Mutating a nanobody against an EthD family reductase

The target was an EthD family reductase from Pseudonocardia.

Target sequence: MYLLTATYAHPDDPERFLAHFRDVHSPIVRRFPGLRHLSWSRCETADGTPPPDHLIARVGFADRESALAALASPAGKEAVDDLALFAGAGVRIDLGEEVVEL

Starting nanobody, numbered sequentially along the chain: QVQLVESGGGLVRPGGSLRLSCAASGSDLDILLMGWYRQAPGKQRELVARIFLTFSEDYADSVKGRFTISRDNAKNAVYLQMNSLKPEDTAVYYCNAKLSRNLKPDYWGQGTQVTVSS

Backbone model:
């Protein structure tokens, strides 16, 4: 798979962030053409100290072309516009091929 | 602190072409969105074209097929190639950016005047 990984900084209001992410942002992403995988995790540390980031989402496609087409779609443009409504503290977007070892 | 500097505006006849440039400078330039807005007298500022990261382009309907946005990530610069210019394209054109590290503020250039007139 080809992954778009979104890494979100710590928001001012974590509960509002999560509610918006679940109820608004994730549903927009679910409408991406060619979507094959969508998962996310809240970040933690082994010792319970604050992690450097808040949440990481993974959005999977068949290949690079499919990922770029999804971002160019109406749903992709909606997702980009939506980022400012809940991810004001920051987001880093990384693209790459997933190499599956197991 | 981020600064955006536009260039390339001017006076051109209908049907002509211009190329606008915008260079970003400052520390920690991890740019998420970069693009061009325009404002004609008495009108609200409107999106002309933007690029998400380096590859997802979005255009206003009124400029599709005539304008092309491109980004040079190494130079932190964005360009707007404007072809087949019309009098209704006359406006001040503003460069805009949003950074990955903080999406709350928009960064704006000073603007560059584009005038399309006989």
């Amino acid at each position: 798979m080809y992954l778009l990984t979104a890494t979100y900084a710590h928001p001012d209001d974590p509960e509002r962030f999560l509610a918006h992410f679940r109820d608004v942002h994730s549903p927009i992403v679910r409408r991406f053409p060619g979507l094959r995988h969508l998962s996310w995790s809240r970040c933690e540390t082994a010792d319970g100290t604050p992690p450097p980031d808040h949440l990481i989402a993974r959005v999977g496609f068949a290949d690079r072309e499919s990922a770029l087409a999804a971002l160019a779609s109406p749903a992709g443009k909606e997702a980009v516009d939506d980022l400012a409504l809940f991810a004001g503290a920051g987001v880093r977007i990384d693209l790459g091929e997933e190499v599956v070892e197991l | 602190q981020v600064q955006l500097v536009e260039s390339g505006g001017g006076l051109v006849r209908p049907g002509g072409s211009l190329r606008l440039s915008c260079a970003a400078s400052g520390s920690d330039l991890d740019i998420l969105l970069m693009g061009w807005y325009r404002q004609a007298p008495g009108k609200q500022r409107e999106l002309v074209a933007r690029i998400f990261l380096t590859f997802s382009e979005d255009y206003a309907d009124s400029v599709k097929g005539r304008f092309t946005i491109s980004r040079d990530n190494a130079k932190n610069a964005v360009y707007l190639q404007m072809n087949s210019l019309k009098p209704e394209d006359t406006a001040v054109y503003y460069c805009n950016a949003k950074l990955s590290r903080n999406l709350k503020p928009d960064y704006w250039g000073q603007g560059t005047q584009v005038t399309v007139s006989s």

All structures and outcomes here came from computation, so they reflect predictions and no measured affinities.

The first mutant combined Phe52Met, Arg101Glu and Leu103Thr, and was a far poorer predicted binder than the starting design, the initial incumbent. No reliable complex emerged. In the incumbent, CDR2's Phe52 rested on target Val80, while CDR3's Arg101 only grazed the target. Leu103, also in CDR3, lay against target Leu83, Gly88 and Gly90 and made a backbone hydrogen bond with Gly88. A small, polar threonine may have covered that patch poorly, though simultaneous mutations cannot be judged separately.

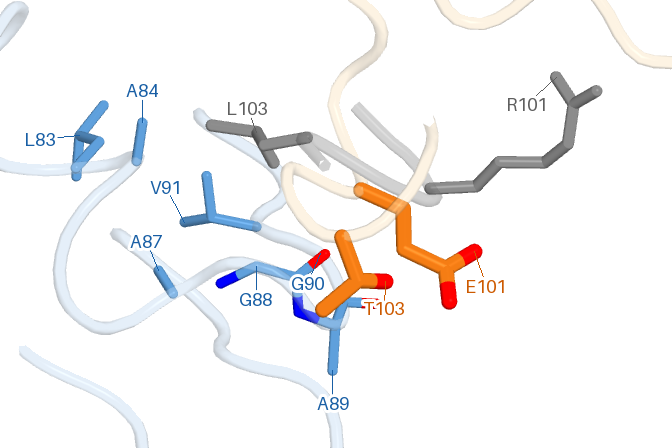
Leu103Thr and Arg101Glu near target Leu83 and Ala87 to Val91, overlaid on the incumbent's pose, with old side chains gray, new ones orange and target residues blue. Dashes in these pictures mark polar contacts in a single prediction; the text follows the consensus of the predictions, so the two can differ.

Arg50Glu, Asp58Trp and Ser100Phe together were predicted to diminish binding greatly, leaving the docking uncertain. In CDR2, Arg50 had formed a salt bridge with target Asp81, and Asp58 another with target Lys77. Glutamate would face a like charge, and tryptophan cannot form a salt bridge. CDR3's Ser100 had bonded backbone to backbone with Val91 in a target strand, where a bulky ring might be hard to accommodate.

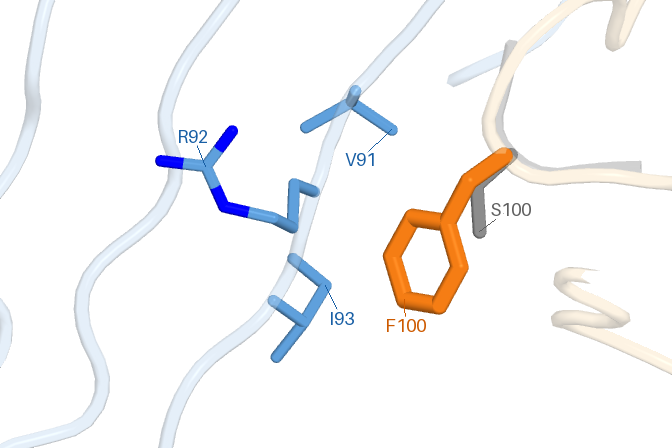
Ser100Phe beside target Val91, Arg92 and Ile93, overlaid on the incumbent's pose.

Asp58Glu with Leu103Ile came out far behind in the prediction and gave no dependable structure. Both mutations were conservative, but glutamate would reach farther than the aspartate paired with target Lys77, and isoleucine branches closer to the backbone than the leucine beside target Gly88. Shape probably mattered at one or both sites.

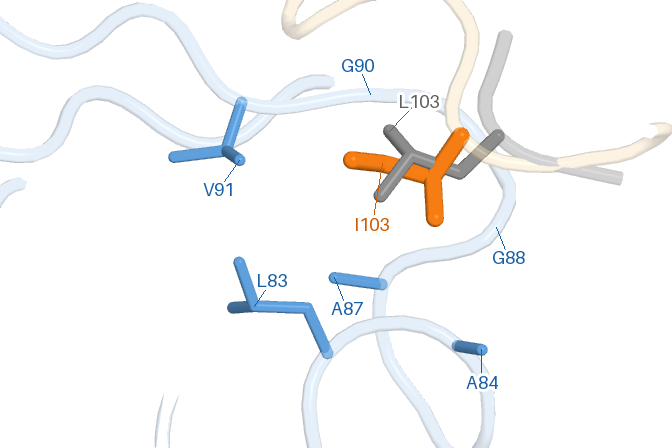
Leu103Ile among target Leu83, Ala84, Ala87, Gly88, Gly90 and Val91.

With Arg50Ser and Ser56Gly, predicted binding was much weaker, and the nanobody could not be placed with confidence. Serine at 50 lacked the length and charge to pair with target Asp81. Glycine at 56 removed the side chain from a CDR2 residue that had hydrogen-bonded to the backbone of target Leu71, and may also have loosened the loop.

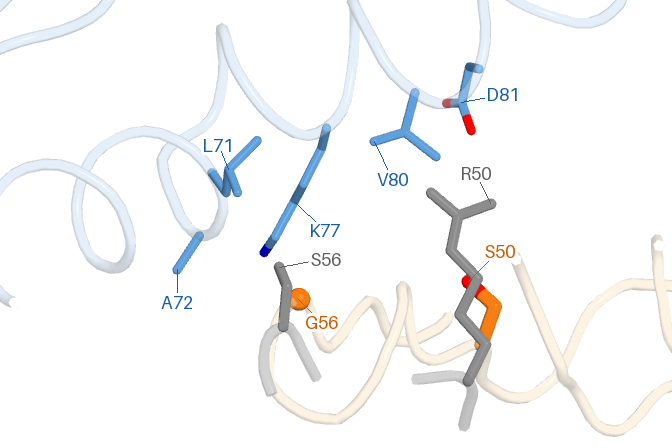
Arg50Ser and Ser56Gly near target Leu71, Ala72, Lys77, Val80 and Asp81.

Leu32Arg, Phe52Leu and Asp58Pro made a much poorer predicted binder with no well-defined position on the target. CDR1's Leu32 had brushed target Leu83, Val91 and Ile93, unpromising neighbours for a charge. Leucine at 52 offered target Val80 a smaller side chain, and proline at 58 removed the partner of target Lys77 while constraining the backbone.

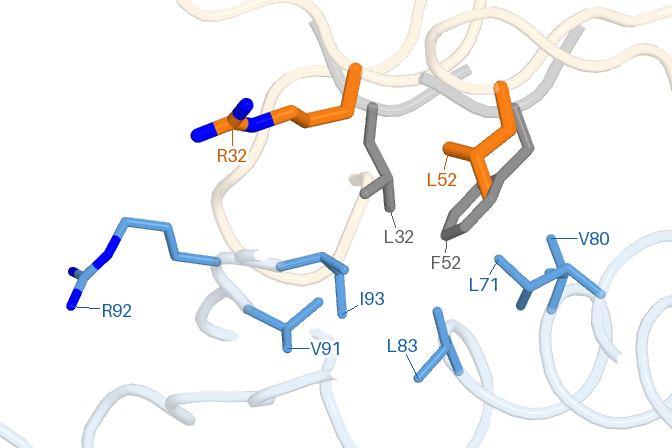
Phe52Leu and Leu32Arg near target Leu71, Val80, Leu83, Val91 and Ile93, overlaid on the incumbent's pose.

The pair Asp58Gly and Lys104Leu fell far behind in the prediction. The modelled complex was unreliable, but the incumbent suggested a reason: Asp58 had paired with target Lys77, and CDR3's Lys104 with target Asp12 while leaning on Gly88. Neither replacement could sustain a salt bridge.

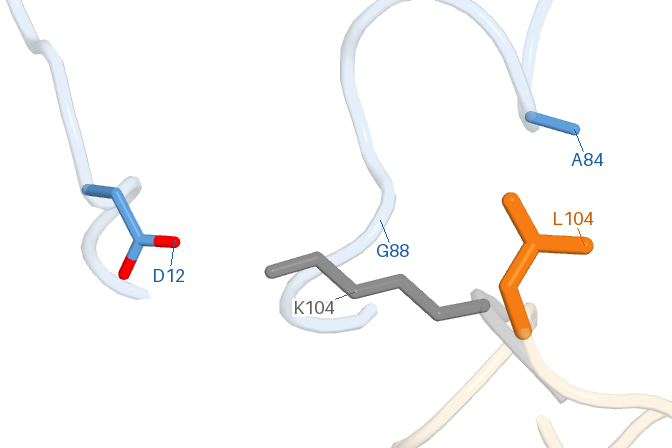
Lys104Leu near target Asp12, Ala84 and Gly88, overlaid on the incumbent's pose.

Arg101His alone left predicted binding essentially unchanged. Histidine, like arginine, only skimmed target Ala89 and Gly90, suggesting that the long, charged side chain had contributed little. The starting design remained the incumbent.

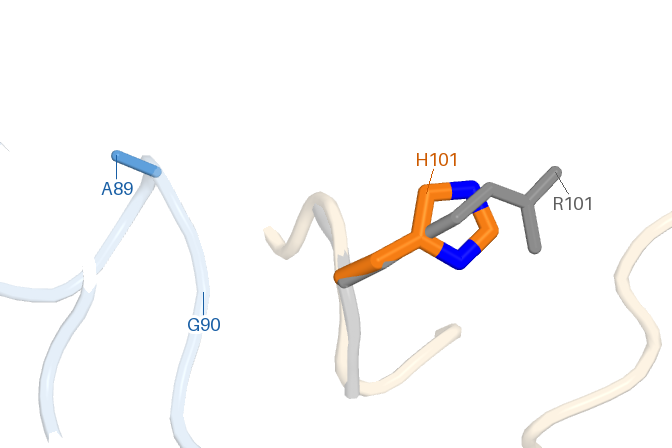
Arg101His beside target Ala89 and Gly90.

Phe55Met, Ser100Arg and Lys104Gly were predicted to diminish binding sharply, and no convincing arrangement was found. CDR2's Phe55 had nestled against target Leu68, Leu71 and Leu95, a hydrophobic patch that flexible methionine might fill less well than a ring. Arginine added bulk and charge beside the backbone bond to target Val91, and glycine gave up the salt bridge with target Asp12.

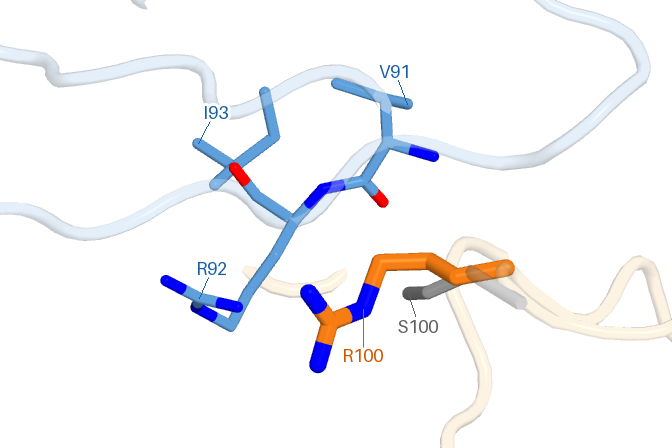
Ser100Arg beside target Val91, Arg92 and Ile93, overlaid on the incumbent's pose.

Predicted binding was far weaker with Leu53Phe and Leu103Asp, and the binding mode was unresolved. CDR2's Leu53 had contacted target Ile93, where a ring might have been too large. Aspartate at 103 would bring a charge against target Leu83, and burying an unpaired charge is generally costly.

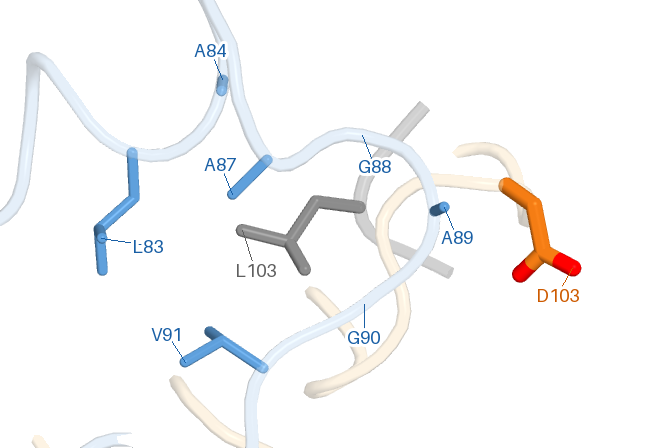
Leu103Asp near target Leu83, Ala84 and Ala87 to Val91, overlaid on the incumbent's pose.

Phe52Met, Ser56Ile and Arg101Thr produced a better predicted binder, which became the incumbent. Met52 kept the contact with target Val80 and also reached Lys77. Ile56 traded serine's hydrogen bond for packing against target Leu71, Ala72 and Lys77, whose long hydrocarbon stem can accept a nonpolar neighbour. Thr101 remained marginal. Nearby, the nanobody's Leu53 shifted from target Ile93 to Leu71 and Val80, and Phe55 lost target Leu95. Fuller coverage of the target's helical surface plausibly explained the gain. Phe52Met had also appeared in the first mutant, a reminder that a combination's outcome says little about each member.

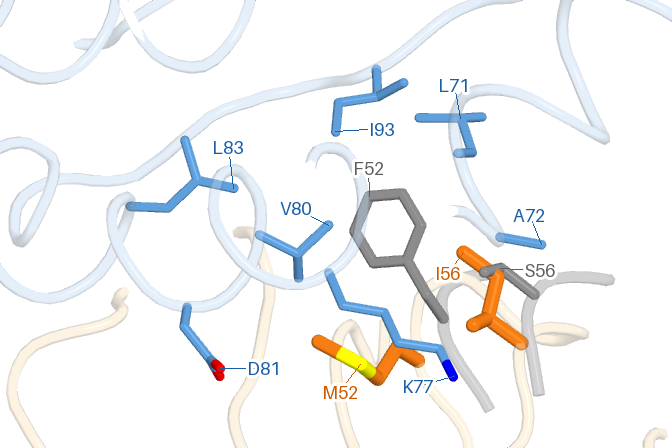
Phe52Met and Ser56Ile near target Leu71, Ala72, Lys77 and Val80.

Thr54Asp, in CDR2, was predicted to boost binding and was carried forward. Neither threonine nor aspartate made a persistent contact with the target, and the nanobody's Leu103 lost its contact with target Ala87. The contacts therefore did not explain the improvement.

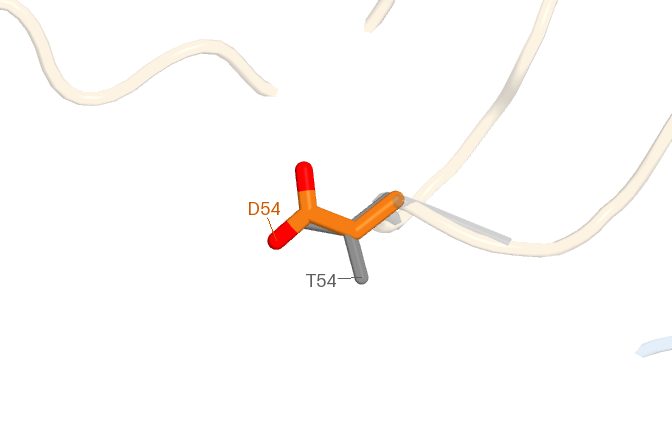
Thr54Asp, with no target residue near enough to be drawn.

Leu33Ile, Met52Phe and Ile56Ser came out far behind the incumbent in the prediction. The nanobody docked differently. CDR1's Ile33 pressed on target Val80, which leucine had only grazed, and Phe52 left Val80 to lie against target Leu71, Ala72 and Lys77. Those had been the partners of Ile56, whereas Ser56 merely brushed Ala72. The ring apparently took over isoleucine's patch without making up for the rearrangement.

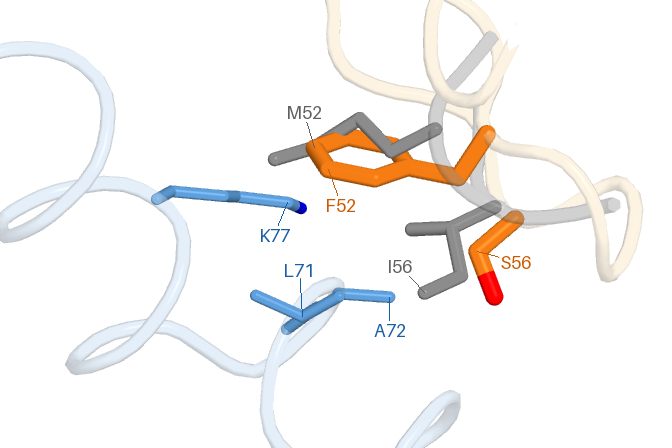
Met52Phe and Ile56Ser near target Leu71, Ala72 and Lys77, with the incumbent overlaid on the new pose.

Leu53Gly with Ile56Leu gave a far poorer predicted binder. Glycine lost leucine's contacts with target Leu71 and Val80, while Leu56 kept target Leu71 and Ala72 but missed Lys77. The nanobody's Met52 moved from target Lys77 and Val80 to Ile93, its Leu33 replaced Leu32 against Val80, and its Phe55 regained target Leu95. These new contacts seemingly could not compensate for the disrupted CDR2 cluster.

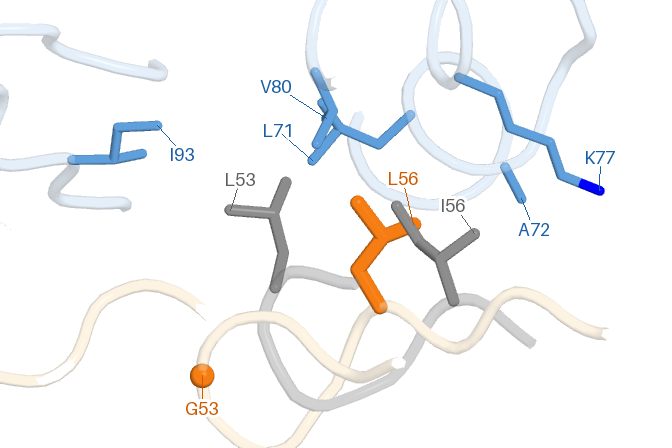
Ile56Leu and Leu53Gly near target Leu71, Ala72, Lys77, Val80 and Ile93.

With Leu29Ser in CDR1 and Pro105Val in CDR3, predicted binding was stronger, and this mutant became the incumbent. Neither position touched the target consistently, before or after. Elsewhere, the nanobody's Asp58 recovered the packing and salt bridge with target Lys77 seen in the starting design, and Leu103 gained target Ala87 while losing Gly90. An indirect effect on loop shape was possible, but neither mutation could be credited alone.

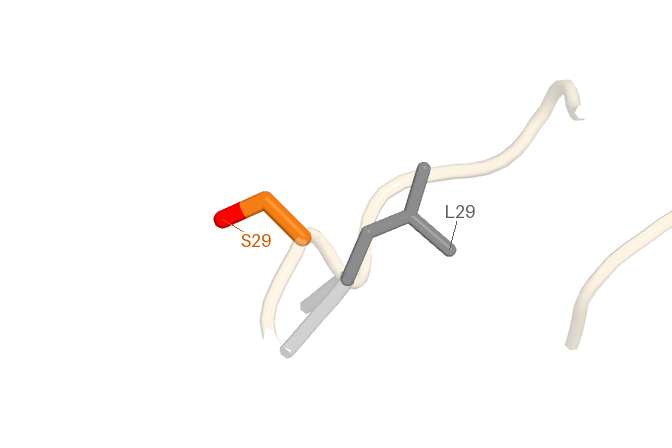
Leu29Ser, with no target residue within drawing range.

Phe55His, Asn102Gly and Leu103Ile were predicted to diminish binding severely, with no trustworthy complex to inspect. Histidine put a polar ring where phenylalanine had met target Leu68 and Leu71. Asn102 had only skirted target Gly88, but glycine could have made CDR3 more flexible. Isoleucine altered the shape of a residue fitted against target Leu83, Ala84, Ala87 and Gly88.

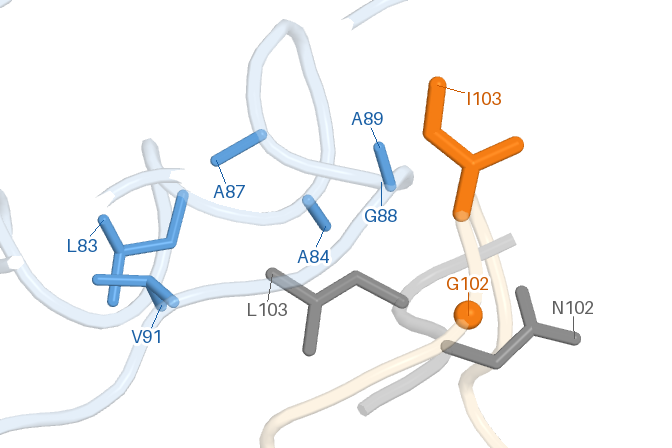
Leu103Ile and Asn102Gly near target Leu83, Ala84, Ala87, Gly88 and Ala89.

The mutant bearing Leu33Met, Arg50Met and Glu57Met finished far behind in the prediction, its placement uncertain. Leu33 had made only glancing contact with target Val80, and CDR2's Glu57 had formed a backbone hydrogen bond to target Lys77, a kind of bond that can survive a side-chain swap. The clearest chemical loss was the salt bridge from Arg50 to target Asp81.

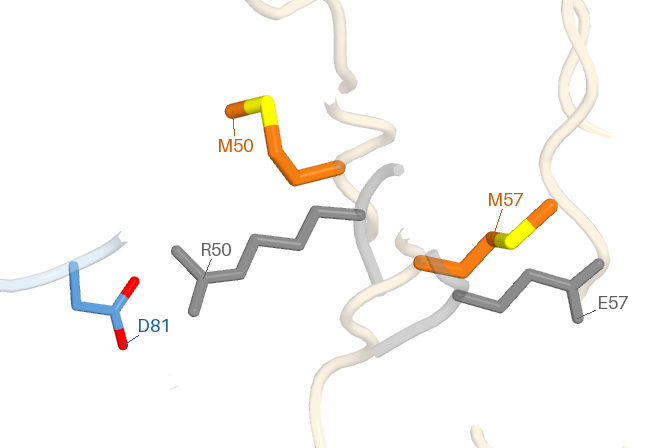
Glu57Met and Arg50Met, with target Asp81.

Ile56Ser on its own made predicted binding much weaker, and a well-defined complex no longer emerged. Serine is probably too small and polar to replace isoleucine against target Leu71, Ala72 and Lys77. This single reversion showed that the incumbent's prediction depended on residue 56, even though the starting design had docked with serine there.

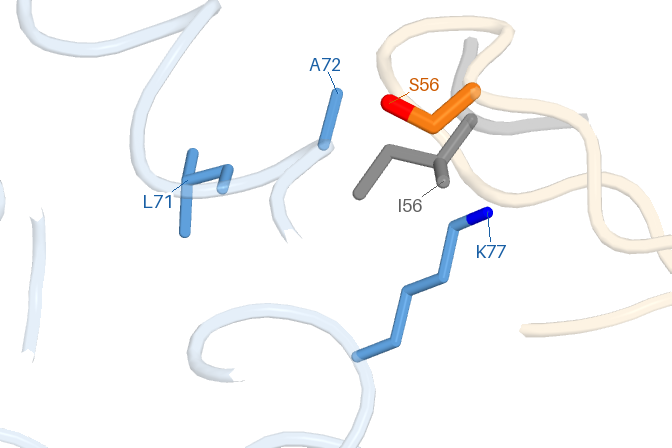
Ile56Ser beside target Leu71, Ala72 and Lys77, overlaid on the incumbent's pose.

The best design overall carried Leu29Ser, Phe52Met, Thr54Asp, Ser56Ile, Arg101Thr and Pro105Val. It was a far better predicted binder than the starting nanobody, and its interface was modelled with confidence.

Final nanobody: QVQLVESGGGLVRPGGSLRLSCAASGSDSDILLMGWYRQAPGKQRELVARIMLDFIEDYADSVKGRFTISRDNAKNAVYLQMNSLKPEDTAVYYCNAKLSTNLKVDYWGQGTQVTVSS

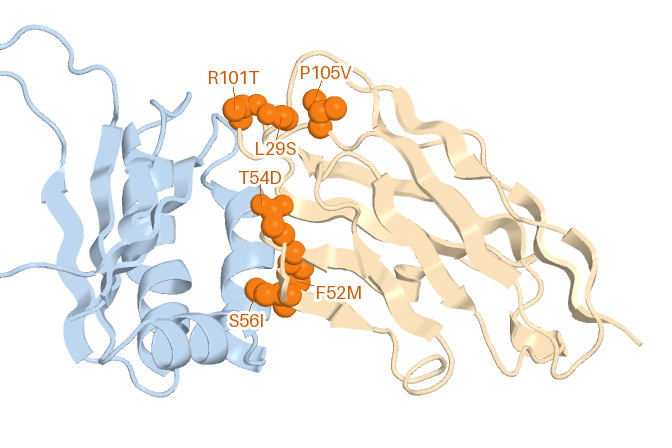
The whole final complex, with the target pale blue, the nanobody pale orange and side chains that differ from the start as orange spheres.

The predictions favored hydrophobic coverage of the target's helical residues Leu68, Leu71, Ala72 and Val80 and the stem of Lys77, supplied by the nanobody's Leu32, Met52, Leu53, Phe55 and Ile56. The evidence was most direct for isoleucine over serine at 56. They also favored complementary charges: nanobody Arg50 for target Asp81, Asp58 for target Lys77, and Lys104 for target Asp12. In CDR3, the favored arrangement had a small residue at 100 bonding through its backbone to target Val91, and leucine at 103 covering target Leu83, Ala84, Ala87 and Gly88 while bonding to the Gly88 backbone.

The changes to avoid, by these predictions, were removing or reversing those charges, putting small or polar residues into the hydrophobic cluster, enlarging residue 100, and replacing Asp58 or Leu103 even with close relatives. Most of these cautions rested on combined mutations, so they remained inferences. Position 101 accepted histidine and threonine, and the gains that came with Asp54 and with the Ser29 and Val105 pair suggested that residues outside the contact surface also deserved attention.